# An antibody Fv against a bacterial UPF0033 domain-containing protein

An arginine stands on a strand just after the N-terminus of the target, a bacterial UPF0033 domain-containing protein. Around it, the sheet offers a mix of acidic and hydrophobic side chains. The binder is an antibody Fv of 238 residues. Every structure and outcome here reflects a computer model's view of the interface, and none comes from an experiment.

Target: MRIDARGLSCPQPVLMTKKGVAESPNGVEVLVDNMTACNNVKKFLKNAGFNVTVEEVGDEEFLISSSK

Starting binder: VH: EVQLVESGAEVKKPGASVKVSCKASGYNTKVYDFHWVRQAPGQRLEWMGWIFFVNGNTKYSQKFQDRVTITRDTSASTAYMELSSLRSEDTAIYYCARSPFSHYIRLGNWQPSTLDYWGQGTLVTVSS VL: QSALTQPASVSGSPGQSITISCTGTSSDVLRSNAISWFQQHPGKAPKLMLYDVSKRPSGVSSRFSGSKSGNTASLTISGLQAEDEADYYCSSVNADDLYVFGGGTKLTVL

Binder residues carry H: for the heavy chain or L: for the light chain, and target residues have no prefix. Numbering runs sequentially along each chain and follows no antibody scheme.

## 1. Heavy positions 28 and 106

This design has tyrosine in place of both H:Asn28, which hydrogen-bonds to the backbone of Val57, and H:Arg106, which rests against Leu8. In silico, the pair should lower affinity for the target. The model finds no reliable placement for the binder, so the new contacts are unknown. Losing the short polar side chain that meets the target's backbone may matter, but either change could be responsible.

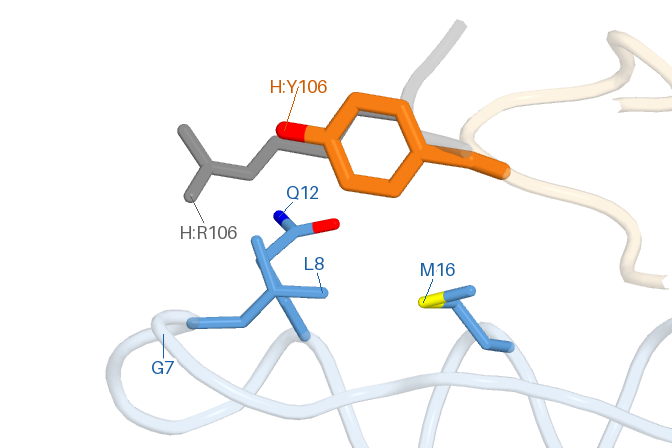
Tyrosine in place of H:Arg106 near Leu8, Gln12 and Met16, with the old side chain gray, the new one orange and target residues blue. Dashes in these pictures mark polar contacts in a single prediction; some don't hold up in repeat predictions, and the text doesn't count them.

## 2. Heavy positions 52 and 106

Tyrosine in place of H:Arg106, the neighbor of Leu8, now comes with methionine in place of H:Phe52, which lies against Arg2 and Leu63. If the binder takes on both, its predicted engagement with the target will likely be greatly impaired. No dependable pose emerges. A flexible methionine may be a poor substitute for a flat ring, though neither change is tested alone.

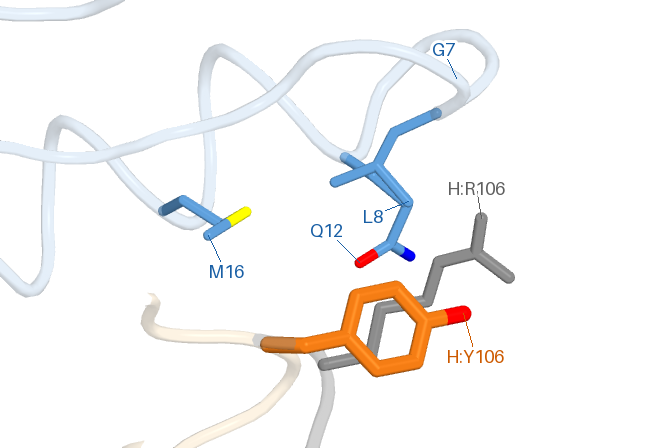
Tyrosine in place of H:Arg106, with Gly7, Leu8, Gln12 and Met16.

## 3. Heavy position 30

The change is glutamate in place of H:Lys30, which leans on Val57. With it introduced, computed affinity falls, and the binder's placement becomes uncertain. Val57 follows Glu55 and Glu56, so a plausible cause is the exchange of a positive charge for a negative one beside an acidic stretch.

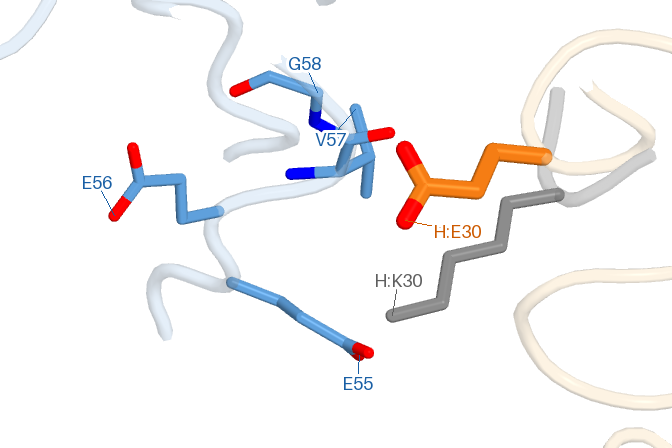
Glutamate in place of H:Lys30, overlaid on the earlier pose beside Glu55, Glu56 and Val57.

## 4. Heavy position 102

Here aspartate goes in place of H:Ser102, which only grazes Arg2, Ile3 and Asp4. Swap it in and the Fv ends up a weaker binder in the prediction, without a well-defined pose. Although Arg2 might seem to invite an acid, Asp4 is also close and could repel it.

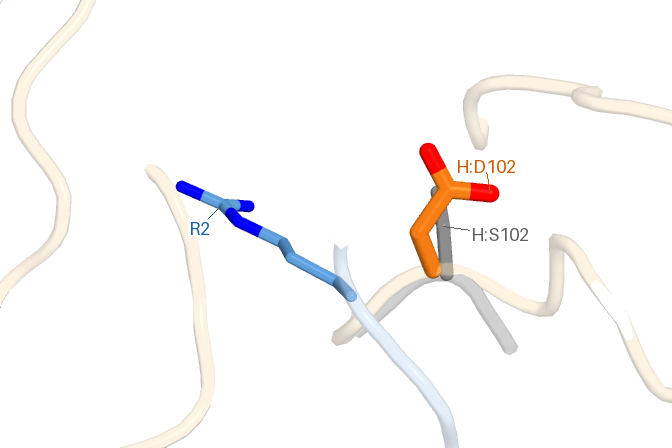
Aspartate in place of H:Ser102, with Arg2.

## 5. Heavy positions 33 and 104

This design puts glutamate in place of H:Asp33, a salt-bridge partner of Arg2, and tryptophan in place of H:Tyr104, which touches Ile3, Met16 and Lys19. Versus the best design so far, still the starting one, it is predicted to bind worse. The model cannot place it with confidence. Both changes enlarge a side chain already in contact, so crowding is possible at either position.

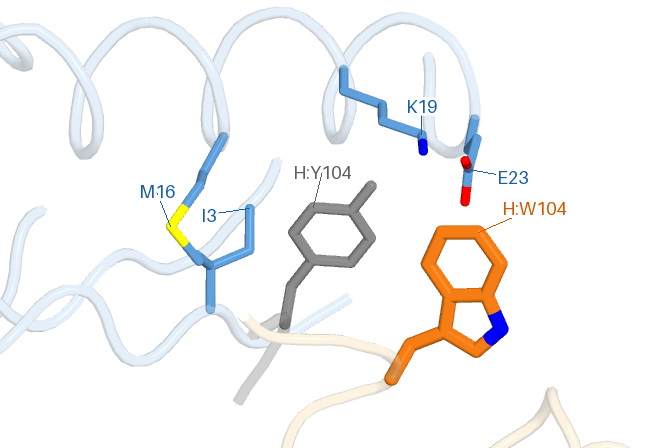
Tryptophan in place of H:Tyr104, overlaid on the earlier pose near Ile3, Met16, Lys19 and Glu23.

## 6. Heavy position 112

The change is glutamate in place of H:Pro112, a CDR-H3 residue with no consistent contact to the target. In silico, it should raise affinity, and it is carried forward.

H:Glu112 forms a salt bridge with Arg6, and the pose shifts. H:Phe101 gains contact with Glu29, H:Ile105 meets Asp4, and H:Arg106 moves from Leu8 to Met1. The new charge pair probably helps, and removing proline's backbone constraint may also let the loop settle differently.

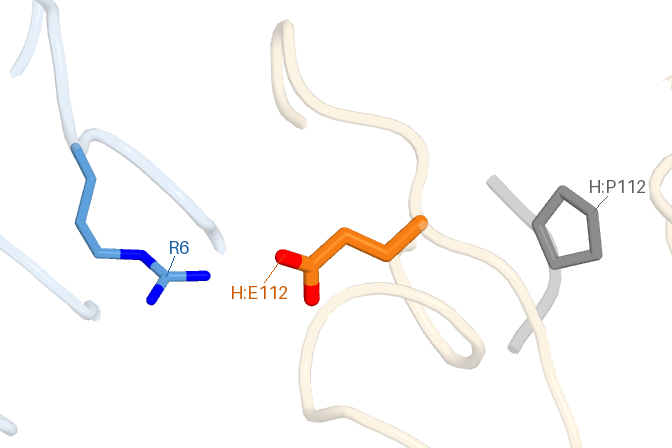
Glutamate in place of H:Pro112 beside Arg6, with the old binder overlaid on the new pose.

## 7. Heavy positions 33 and 109

Glutamate in place of H:Asp33, which pairs with Arg2, is combined with arginine in place of H:Asn109, which touches Leu8. If the binder takes on these changes, its modelled engagement will likely be severely impaired. No trustworthy pose is found. A long cation may suit the hydrophobic Leu8 poorly, but its effect cannot be separated from that of the longer acid.

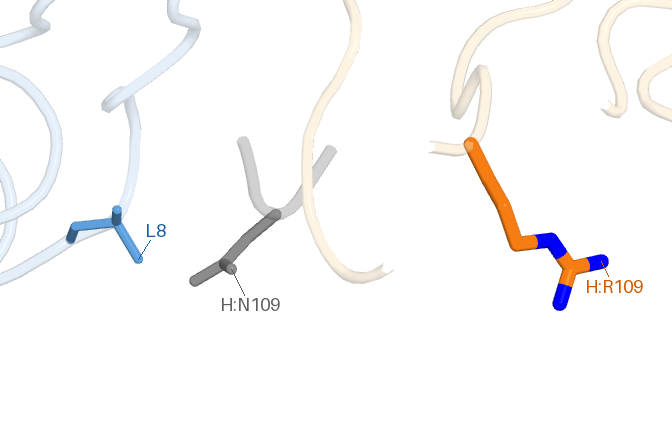
Arginine in place of H:Asn109, overlaid on the earlier pose near Leu8.

## 8. Heavy positions 33 and 104

This design has proline in place of H:Asp33 and arginine in place of H:Tyr104. Both old residues now meet Arg2, the aspartate through its salt bridge and the tyrosine by packing. With the pair introduced, predicted affinity falls.

H:Pro33 only brushes Arg2, and H:Arg104 finds no lasting partner. The pose shifts and H:Val54 reaches Leu63, but H:Ile105 leaves Asp4, H:Arg106 leaves Met1, and H:Leu107 loses a backbone hydrogen bond with Asp4. Removing an acid and adding a cation around Arg2 are both plausible costs.

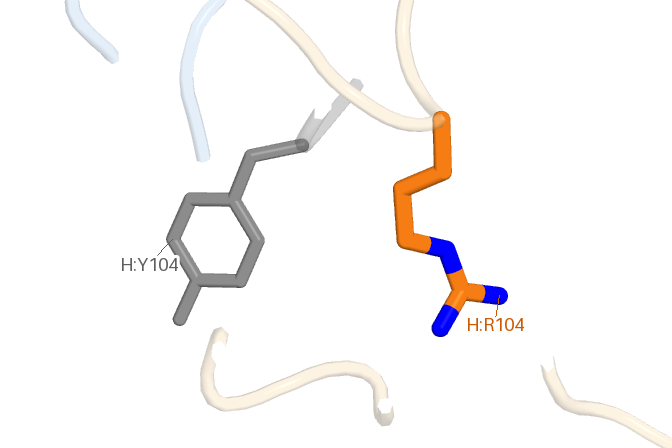
Arginine in place of H:Tyr104, with the old binder overlaid on the new pose and no target residue near enough to draw.

## 9. Heavy positions 52 and 105

The changes are tyrosine in place of H:Phe52, which rests on Leu63, and phenylalanine in place of H:Ile105, which lies against Arg2 and Asp4. Swap them in and the Fv is expected to end up a much weaker binder. Its placement is unresolved. Either a hydroxyl beside a leucine or extra bulk near Arg2 could be at fault.

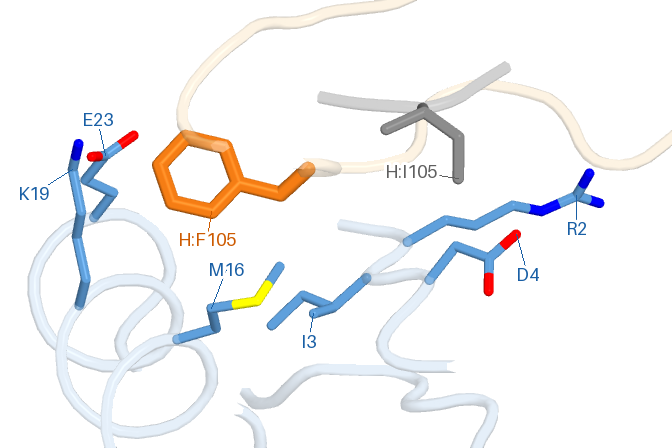
Phenylalanine in place of H:Ile105, overlaid on the earlier pose near Arg2, Ile3, Asp4, Met16, Lys19 and Glu23.

## 10. Heavy position 57 and light position 97

This design has arginine in place of H:Asn57 and glutamate in place of L:Asp97. Neither old residue holds a stable contact in the current pose, although L:Asp97 pairs with Arg2 in the starting complex. Versus the best design so far, the variant is predicted to bind better, and both changes stay.

H:Arg57 makes a salt bridge with Glu29, while L:Glu97 makes one with Arg2. H:Arg57 also comes near the like charge of Arg2. H:Tyr104 lets go of Arg2, and H:Ile105 and H:Leu107 lose their contacts with Asp4. The two charge pairs, made by longer side chains, seem to outweigh these costs, though their separate shares are unknown.

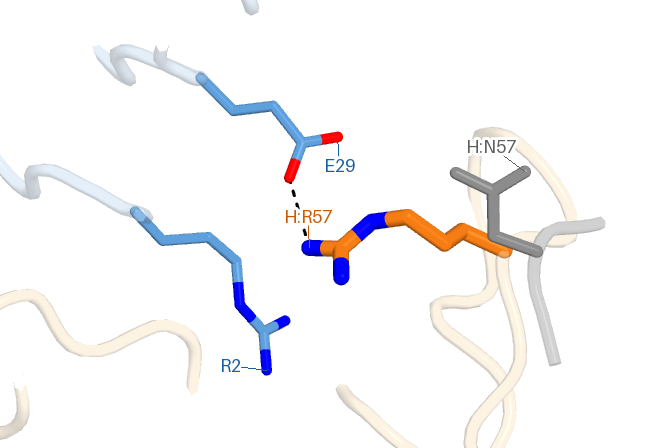
Arginine in place of H:Asn57, with Arg2 and Glu29.

## 11. Heavy position 31

The change is tyrosine in place of H:Val31, which sits against Leu31 and Val57. In silico, it should lower affinity sharply.

H:Tyr31 touches Arg6, Leu31 and Glu61 and hydrogen-bonds to Glu61. H:Lys30 gains a salt bridge with Glu61 and a hydrogen bond to the Val57 backbone, and L:Glu97 presses against Arg2. However, position 31 no longer covers Val57, H:Asn28 loses its hydrogen bond, and H:Phe52 parts from Glu29 and Leu63. The ring is probably too large for this spot, and the new polar contacts apparently cannot repay the disturbed packing.

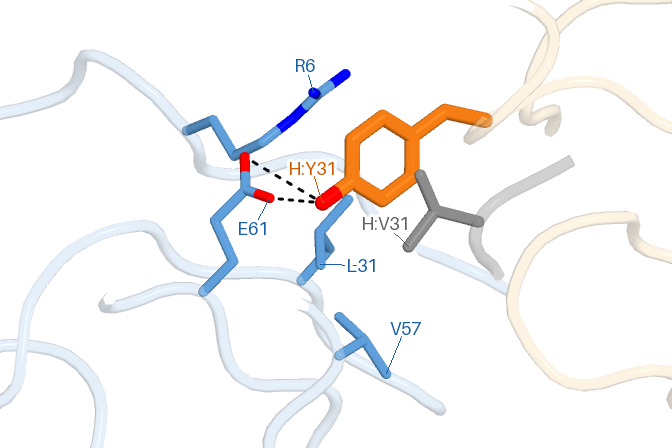
Tyrosine in place of H:Val31, with Arg6, Leu31, Val57 and Glu61.

## 12. Heavy positions 33 and 105

Glutamate in place of H:Asp33, the partner of Arg2, comes this time with valine in place of H:Ile105, which now has no regular target contact. If the binder takes on both, its predicted engagement will likely be impaired.

H:Glu33 keeps the salt bridge, H:Val105 stays clear of the target, and H:Phe52 loses contact with Glu29. These small differences explain little. Every design with glutamate at 33 has fared worse, hinting that aspartate's length fits better, but each carries a second change.

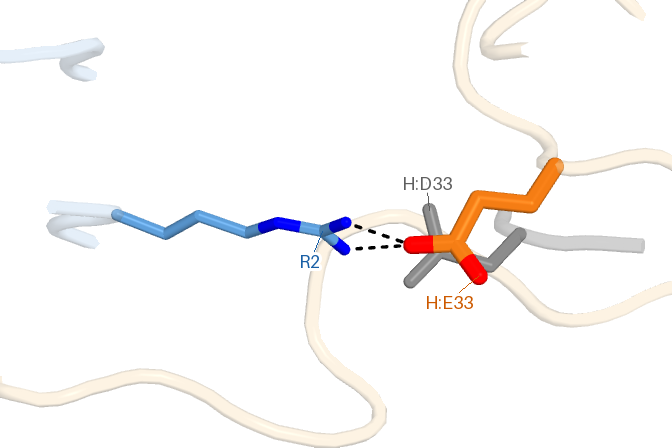
Glutamate in place of H:Asp33, with Arg2.

## 13. Heavy positions 31 and 103

This design has isoleucine in place of H:Val31, which contacts Leu31 and Val57, and glycine in place of H:His103, which lies against Asp4. With these introduced, computed affinity rises, and both are carried forward.

H:Ile31 keeps the same two partners, while H:Gly103 only skims Arg2 and Asp4. One extra carbon may fill the hydrophobic patch without the disruption seen with tyrosine, and glycine may relieve strain in CDR-H3. Either could account for the gain.

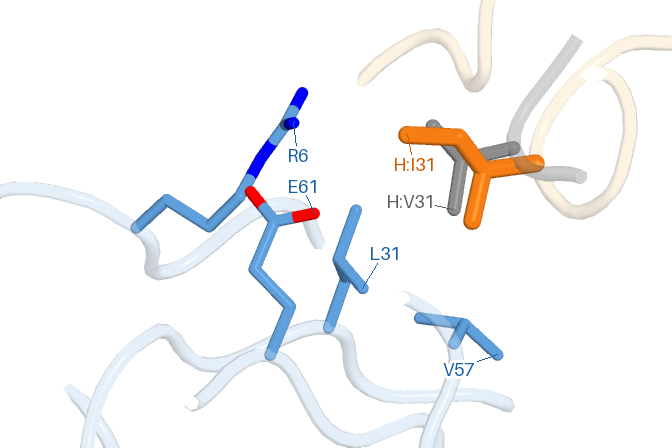
Isoleucine in place of H:Val31, with Arg6, Leu31, Val57 and Glu61.

## 14. Heavy position 30

The change is proline in place of H:Lys30, which still leans on Val57. Swap it in and the Fv ends up a weaker binder in the model. H:Pro30 also touches Val57, so the contacts do not explain the drop. Proline and the earlier glutamate both remove a positive charge near the acidic strand, which may be their common cost.

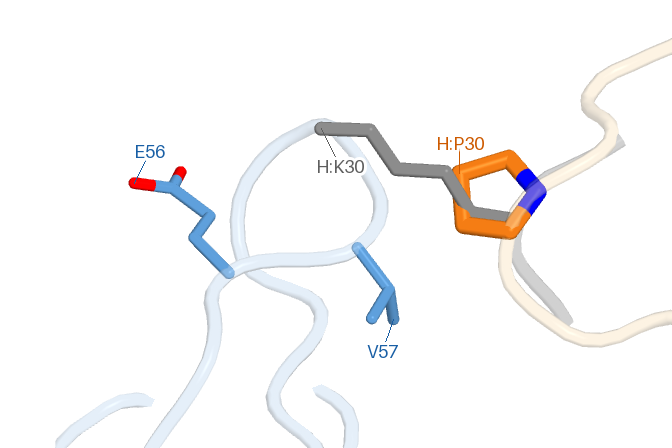
Proline in place of H:Lys30, with Glu56 and Val57.

## 15. Heavy position 101

Here aspartate goes in place of H:Phe101, whose ring spans Arg2, Ile3, Asp4, Leu31 and Leu63. Versus the best design so far, the variant is predicted to bind far worse. H:Asp101 holds on to none of these partners. A small charged group presumably leaves the hydrophobic surface uncovered, and it may also be repelled by Asp4.

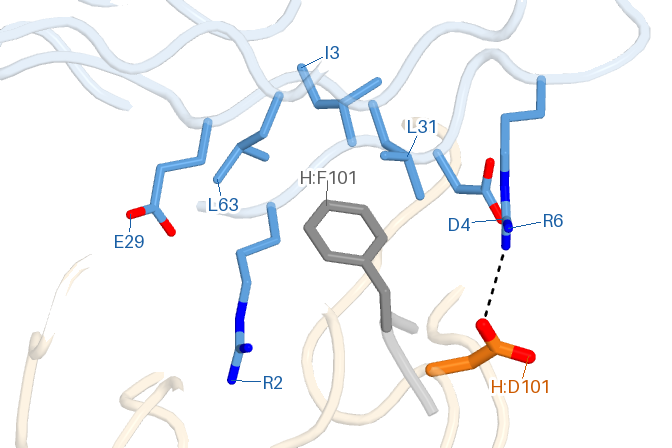
Aspartate in place of H:Phe101, with Arg2, Ile3, Asp4, Leu31 and Leu63.

## 16. Heavy position 54

The change is leucine in place of H:Val54, which touches Glu55 and Val57. In silico, it should lower affinity for the target. H:Leu54 keeps both contacts and adds Leu63, so the contacts alone do not account for the result. The compact, branched valine may simply suit the loop better.

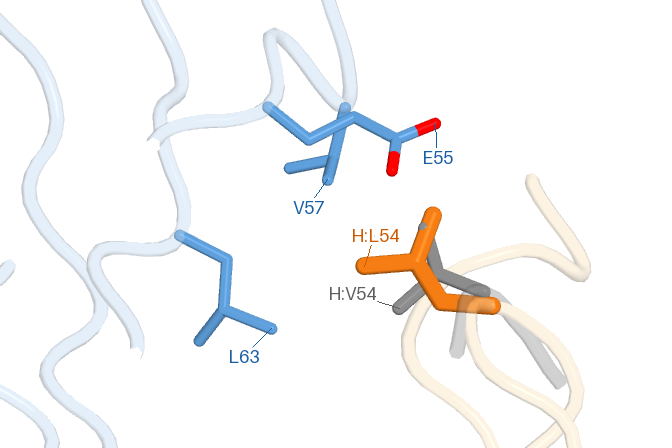
Leucine in place of H:Val54, with Glu55, Val57 and Leu63.

## The resulting binder

Design 13 is the best overall. It carries H:Ile31, H:Arg57, H:Gly103, H:Glu112 and L:Glu97, and it is predicted to bind far better than the starting Fv. Confidence in its modelled interface is moderate.

Final binder: VH: EVQLVESGAEVKKPGASVKVSCKASGYNTKIYDFHWVRQAPGQRLEWMGWIFFVNGRTKYSQKFQDRVTITRDTSASTAYMELSSLRSEDTAIYYCARSPFSGYIRLGNWQESTLDYWGQGTLVTVSS VL: QSALTQPASVSGSPGQSITISCTGTSSDVLRSNAISWFQQHPGKAPKLMLYDVSKRPSGVSSRFSGSKSGNTASLTISGLQAEDEADYYCSSVNADELYVFGGGTKLTVL

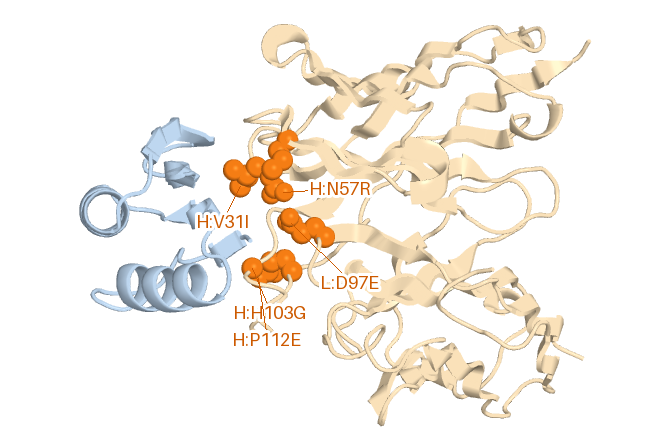
The whole final complex, with the target pale blue, the binder pale orange and side chains that differ from the start as orange spheres.

## What this target wants

The predictions favor an aromatic ring at H:101, lying across the first strand and reaching Leu31 and Leu63. This is the best-supported anchor, since replacing it alone with aspartate is very costly. H:Phe52 adds cover over Leu63 and Glu29, while medium-sized aliphatic residues, H:Ile31 and H:Val54, flank Val57. H:Asn28 hydrogen-bonds to the Val57 backbone, and lysine is preferred at H:30.

Around this core, the predictions favor matched charges. Arg2 takes two acids, H:Asp33 and L:Glu97, with H:Trp50 alongside. Glu29 takes a salt bridge from H:Arg57 and a hydrogen bond from H:Asn55. Glutamate at H:112 helps when introduced, although its bridge to Arg6 is not among the final contacts. At the edge, H:Arg106 touches Met1 and H:Leu107 touches Lys19.

The predictions disfavor acids at H:30, H:101 and H:102, proline at H:30, tyrosine at H:31 and leucine at H:54. Replacing H:Asp33 or H:Phe52 also looks risky, though only from paired changes. Added contacts do not by themselves improve predicted binding, which seems to depend on leaving the hydrophobic core intact while charged side chains reach partners around it.